The target was UPF0102 protein H0V19_06095 from Actinomycetota, possibly a single domain of it: MTSTTNRLGRAGEELAARHLERAGYTIVARNWRVTLEGLRGELDIVARDGDALVFCEVKTRRGATLGDEPLAAVTGSKQRQLRRLVGLYLAREGAGAAEVRFDVVGVSWPAGGGAADLVHLRGAF

The starting binder was a nanobody (VHH) of 114 residues: QVQLVESGGGLVQVGGSLRLSCVVSGSGVKLYLIGWYRQAPGKRREMVADILFGSFIDYAGSVKGRFTISRDNAKKTSYLQMNNVKPEDTGVYYCRLESRGSYWGQGTQVTVSS

Co-folded model of the target and the binder:
């Protein structure tokens, strides 16, 4: 059984993936998960944008606009975790990318219903 | 296949310096996630310094400002420069590589004399 939060998260990630494709990205992987001793986590979306390999973190919220606040919420701790996961991804998947980039996509679901609001920050960190 | 060999340990005076080396061997190995850990007698192994993707570095609070980690990808070697050492730095120092699997070296003993 899936909670409402899980459904919104999956819906937000799907919207992010479709947005990236419309922007010309090619999706390479989604929900790439690591469960190793001392390193656990997940890469939401891995995509190519030309020669760049892009790791996109998807942030989903309800009842709030996405202004600058949601995009600024990727903490230093989370950034370090993502850099560990990316290092492992590159080692395991053999992706010798000439350039690596981190994007953030924020998806906000209005409280009164209606279409989600989406903001895409290229090179967020 | 993949082997990590630490060297450079030994006896060092309080306030002195020591440089540890970790040579990685193995075909096709990449040093994206390499770091140093240590274990003092009777204590758990703890992280000392890690190199993260994009050349970001994470240090344990107890060594920040005194130790410097570096990496030479061409030589497949990581270094740990230990300056202003303290008695609490005594222990066995291990390098660790996360790649296709988790790899550890055999360790090198560092003893800080008072």
């Amino acid at each position: 059984m899936t909670s409402t939060t899980n459904r919104l998260g999956r819906a937000g990630e799907e919207l992010a993936a479709r947005h990236l494709e419309r922007a010309g990205y090619t999706i390479v992987a989604r929900n790439w998960r690591v469960t190793l001793e001392g390193l656990r986590g997940e890469l939401d979306i891995v995509a190519r944008d030309g020669d760049a390999l892009v790791f996109c973190e998807v942030k989903t919220r309800r009842g709030a606009t996405l202004g600058d606040e949601p995009l600024a919420a990727v903490t230093g701790s989370k950034q370090r975790q993502l850099r560990r996961l990316v290092g492992l991804y590159l080692a395991r998947e053999g992706a010798g990318a000439a350039e690596v980039r981190f994007d953030v996509v924020g998806v906000s679901w209005p409280a009164g219903g209606g279409a989600a609001d989406l903001v895409h920050l290229r090179g967020a960190f | 296949q993949v082997q990590l060999v630490e060297s450079g340990g030994g006896l060092v005076q309080v306030g002195g310096s020591l440089r540890l080396s970790c040579v990685v061997s193995g075909s096709g190995v990449k040093l994206y996630l390499i770091g140093w850990y240590r274990q003092a007698p009777g204590k758990r192994r703890e992280m000392v310094a890690d190199i993260l993707f994009g050349s970001f570095i994470d240090y344990a609070g107890s060594v920040k400002g005194r130790f410097t980690i570096s990496r030479d990808n061409a030589k497949k070697t990581s270094y740990l420069q230990m300056n202003n050492v303290k008695p609490e730095d005594t222990g066995v120092y291990y390098c660790r590589l996360e790649s296709r699997g988790s790899y550890w070296g055999q360790g090198t003993q560092v003893t800080v004399s008072s």

The site centred on a helical stretch of the target bearing R80, R83, R84, V86, G87, L88, L90, A91 and R92, together with strand residues L39, E99, V100 and F102 and loop residues A97 and A98. Residues were numbered sequentially along each chain, not by an antibody scheme. All structures and outcomes were predicted by a structural model and, though plausible, were not verified by experiment. The starting nanobody, which the model could not place reliably on the target, served as the first lead, and each design made one substitution in the current lead.

The first design, F56→L in CDR2, ranked lower than the start. Neither had a dependable binding mode, so no contacts could explain the difference, and the substitution was dropped.

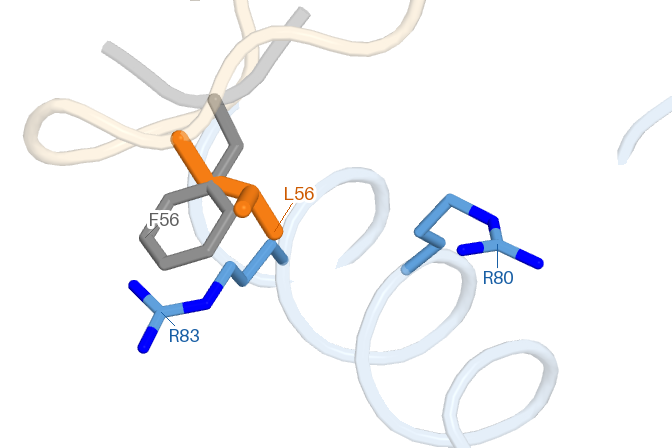
F56→L near target R80 and R83, with the old side chain in gray, the new one in orange and target residues in blue. In every panel, a dashed line is a polar contact in that particular model; the description keeps to bonds found in a majority of the models.

F53→N, also in CDR2, gave a predicted gain. The nanobody now took up a defined position, with N53 lying against target L90 and V100 and hydrogen bonding to the backbone of target A98. A small amide probably suited this boundary between hydrophobic side chains and exposed loop backbone better than a bulky ring, which could offer no such bond. This design became the current lead.

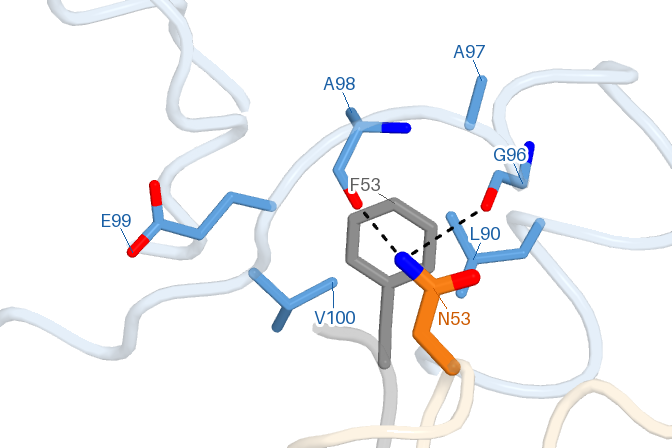
F53→N with target L90, V100 and G96 to E99, the old binder laid onto the new pose.

In CDR1, Y32→V ranked far lower. The tyrosine had covered target G87, L90, A91 and G96, and with valine the binding mode became uncertain. Glycine and alanine leave a shallow surface on a helix that an aromatic ring can lie across, and valine was probably too short to span it.

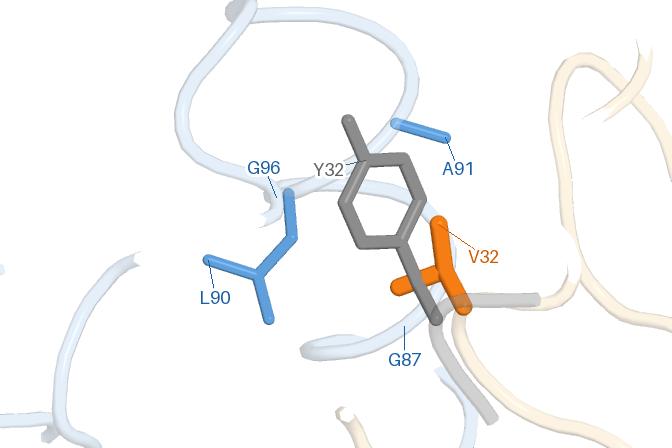
Y32→V with target G87, L90, A91 and G96.

L52→W in CDR2 was expected to hurt badly. Leucine had nestled against target V86 and F102, whereas the variant could not be placed with confidence. Since both residues are hydrophobic, the likely fault was size, with too little room for an indole between helix and strand.

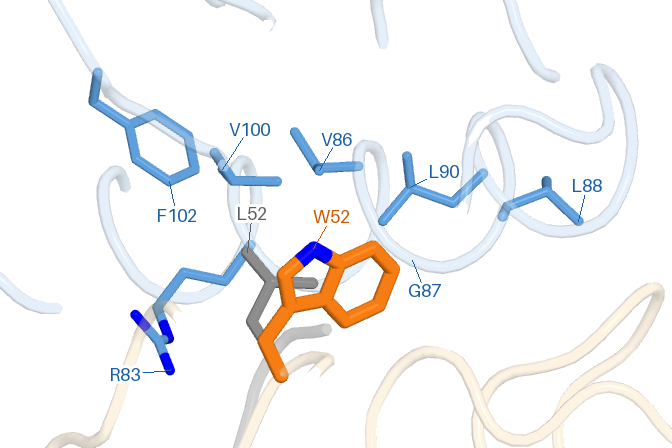
L52→W near target V86, L90 and F102, the variant laid onto the earlier pose.

R100→V in CDR3 left the ranking essentially unchanged. The arginine had only grazed target L88 and A91, and valine brushed these along with target L36 and R92. Such glancing contacts apparently added little, and arginine was retained.

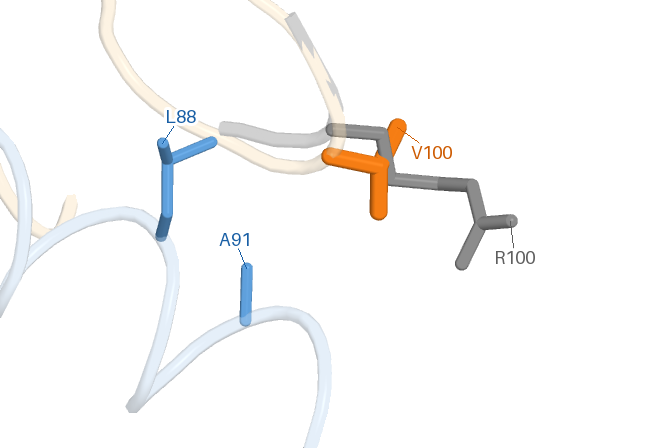
R100→V with target L88 and A91.

A large predicted loss followed L33→W in CDR1. Leucine had rested on target R84, whose long stem offers a nonpolar surface, but no reliable complex emerged with tryptophan. The larger side chain may have crowded the helix.

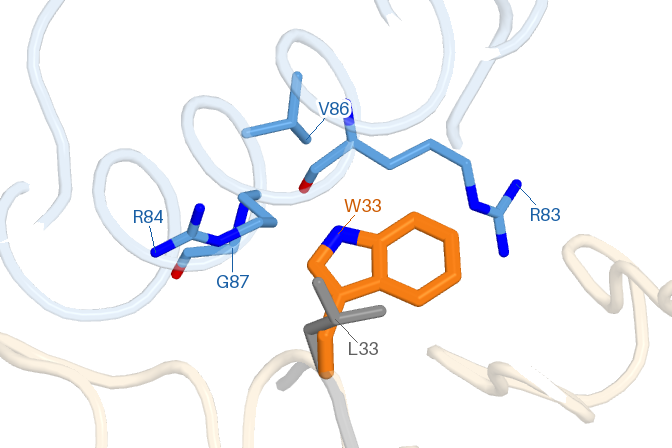
L33→W with target R83, R84, V86 and G87, the variant laid onto the earlier pose.

F56→L, made this time in the lead carrying N53, ranked far higher. Both residues formed a backbone hydrogen bond to target R83, but phenylalanine lay against target F102 and F125, while leucine lay against target V100 and F102. The smaller side chain may have fitted more closely into the hydrophobic patch shared with binder L52 and N53. Because the same substitution had ranked lower in the starting nanobody, its benefit evidently depended on N53, perhaps through the binding mode that residue supported. This design became the current lead.

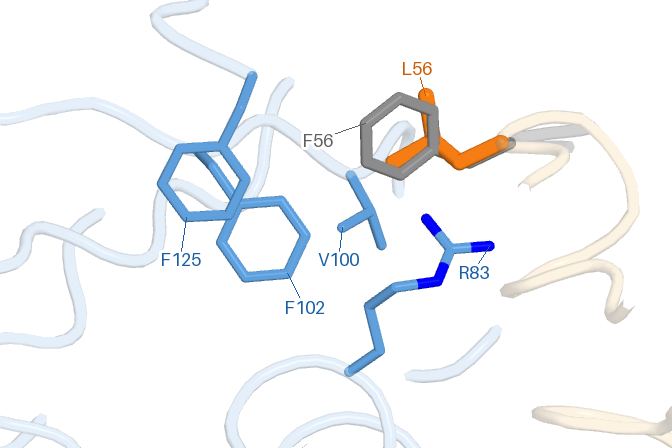
F56→L with target R83, V100, F102 and F125.

D58→I in CDR2 produced a steep predicted loss. Aspartate had formed a salt bridge with target R80 and lain against target R83, and without it the nanobody had no well-defined position. Replacing a carboxylate with a hydrocarbon presumably left this cluster of positive charges less well compensated.

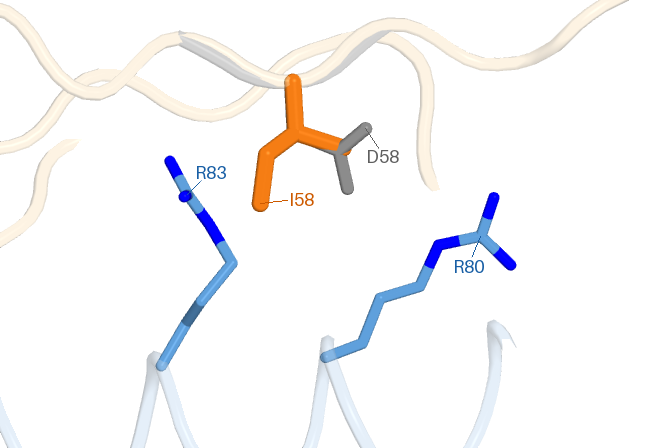
D58→I with target R80 and R83, the variant laid onto the earlier pose.

L33→P in CDR1 ranked much lower. Leucine's contact with target R84 gave way to an uncertain binding mode. Proline has less reach and constrains the backbone, so, taken with tryptophan, it suggested a need for a side chain of roughly leucine's size and shape.

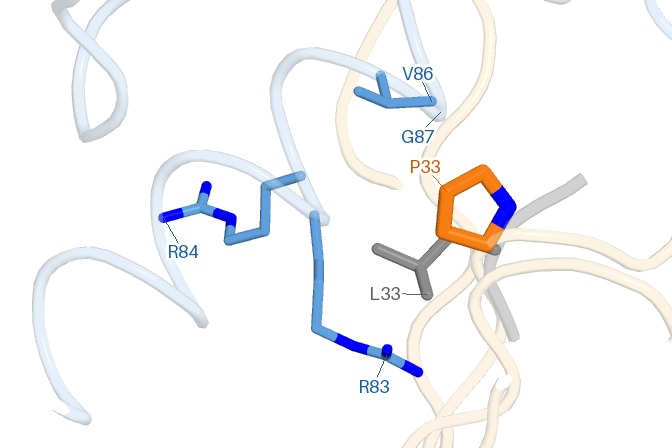
L33→P with target R83, R84, V86 and G87, the variant laid onto the earlier pose.

G101→V in CDR3 made no appreciable predicted difference. Glycine had just reached target L88, and valine made no persistent contact with the target. The added hydrophobic bulk apparently found no partner, and the lead kept its glycine.

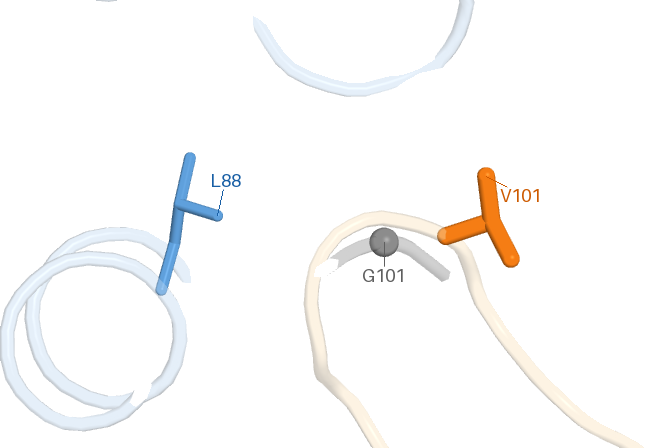
G101→V with target L88.

For N53→L in CDR2, the predicted loss was large. Asparagine had sat against target L90 and V100, and although leucine might seem a natural match for these, the variant could not be docked reliably. Both hydrophobic residues tried here had now fared worse than asparagine, suggesting that a compact polar group was needed beside the target's loop backbone.

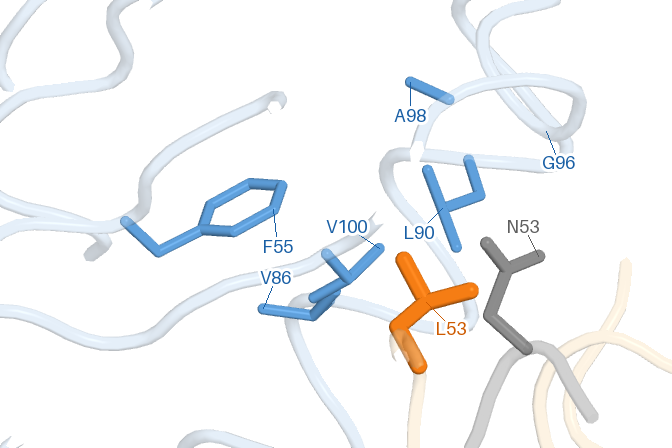
N53→L near target L90, A98 and V100, the variant laid onto the earlier pose.

L33→W was then made in the lead carrying L56, and ranked far lower. As before, leucine had leaned on target R84 and the tryptophan variant had no dependable binding mode. The change at binder position 56 had apparently made no room for the ring.

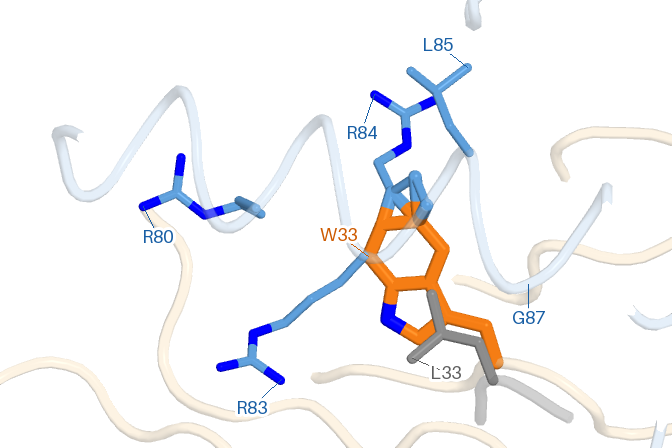
L33→W with target R80, R83, R84, L85 and G87.

I57→Y in CDR2 was expected to hurt. Isoleucine and tyrosine each made only marginal contact with target R83, so the contacts did not explain the loss. Isoleucine stayed.

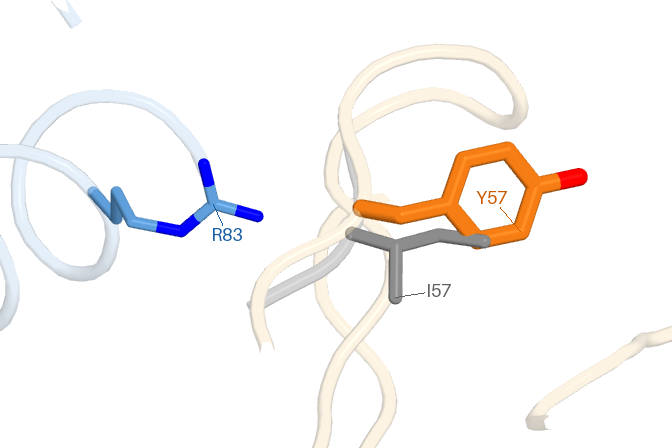
I57→Y with target R83.

R96→H in CDR3 ranked higher. The arginine had placed a positive charge close to target R84, whereas histidine, shorter and mostly neutral, settled against that residue. Elsewhere, binder S102 gained a hydrogen bond to target R84, and binder E98 came to lie against target L39. Relieving the repulsion probably let CDR3 approach the target more closely. This design became the current lead.

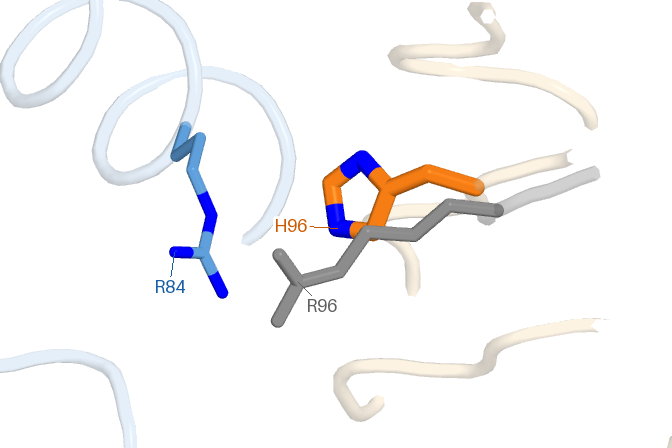
R96→H with target R84.

With R100→Q in CDR3, the ranking hardly moved. Arginine had skimmed target L88, A91 and R92, and glutamine skimmed only the first two. Removing the charge at this peripheral position seemed to matter little, and the substitution was not kept.

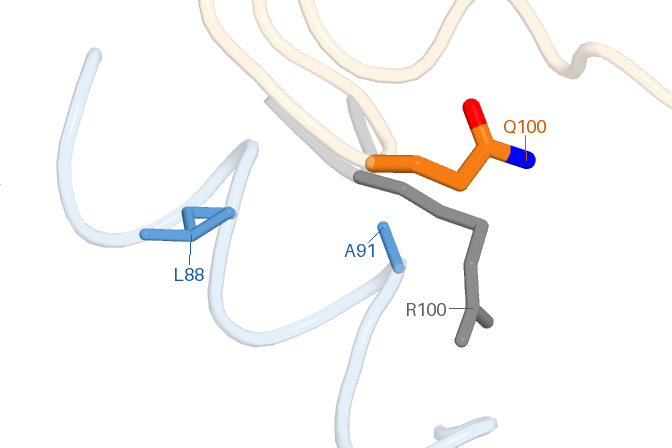
R100→Q with target L88 and A91.

R100→D likewise ranked about level with the current lead and was not adopted. Aspartate touched target L88 and A91 lightly and lost arginine's faint contact with target R92. Positive, negative, polar and hydrophobic residues had all performed similarly here, probably because none engaged the target closely.

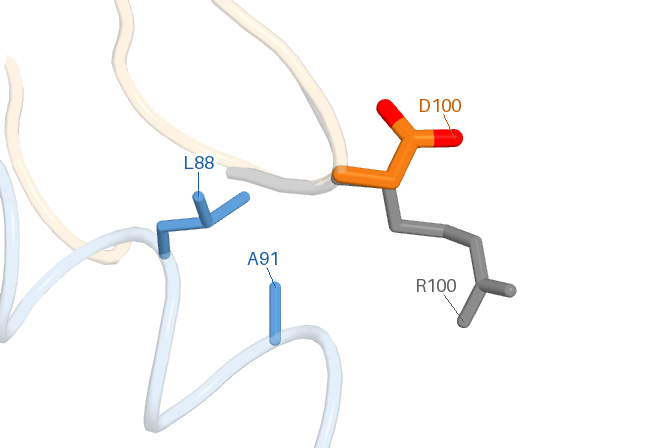
R100→D with target L88 and A91.

The best design combined F53→N, F56→L and R96→H, ranked far higher than the start and had a confidently predicted interface: QVQLVESGGGLVQVGGSLRLSCVVSGSGVKLYLIGWYRQAPGKRREMVADILNGSLIDYAGSVKGRFTISRDNAKKTSYLQMNNVKPEDTGVYYCHLESRGSYWGQGTQVTVSS

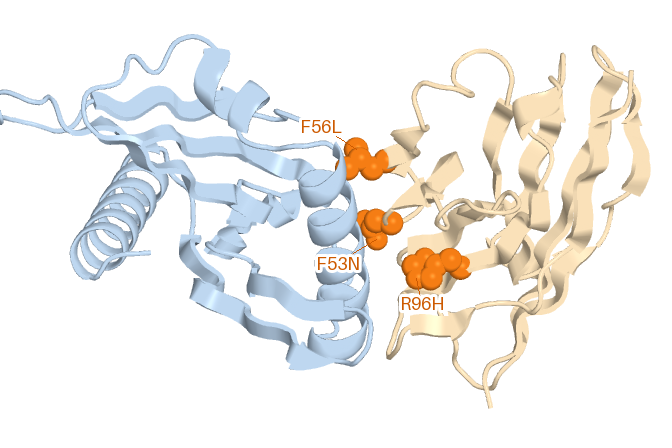
The final complex, with the target in pale blue, the binder in pale orange and the side chains that differ from the start as orange spheres.

Against this target, the predictions favored close-fitting side chains on the hydrophobic surface formed by its helix and strands. Binder Y32 supplied a broad ring over target G87, L90 and A91, while leucines at binder positions 33, 52 and 56 covered target R84, V86 and F102. Binder position 53 favored a small polar residue. In the final model, its asparagine lay against target L90 and V100 and hydrogen bonded to the backbone of target A97 rather than A98. Leucine at 56 was favored only with that asparagine present.

Around the target's arginines, the predictions favored acidic or neutral partners. Binder D50 and E98 formed salt bridges with target R83 and R84 respectively, and binder M47 rested on target R80, although none of these was varied. Binder H96 and S102 also engaged target R84. Aspartate was preferred to isoleucine at binder position 58, even though the final model showed it against target R83 without the earlier salt bridge to R80.

The predictions disfavored positive charge beside target R84 and, in the binder, a small replacement for Y32, tryptophan at 33 or 52, proline at 33, hydrophobic residues at 53 and tyrosine at 57. Binder positions 100 and 101 tolerated the substitutions tried but offered no predicted gain.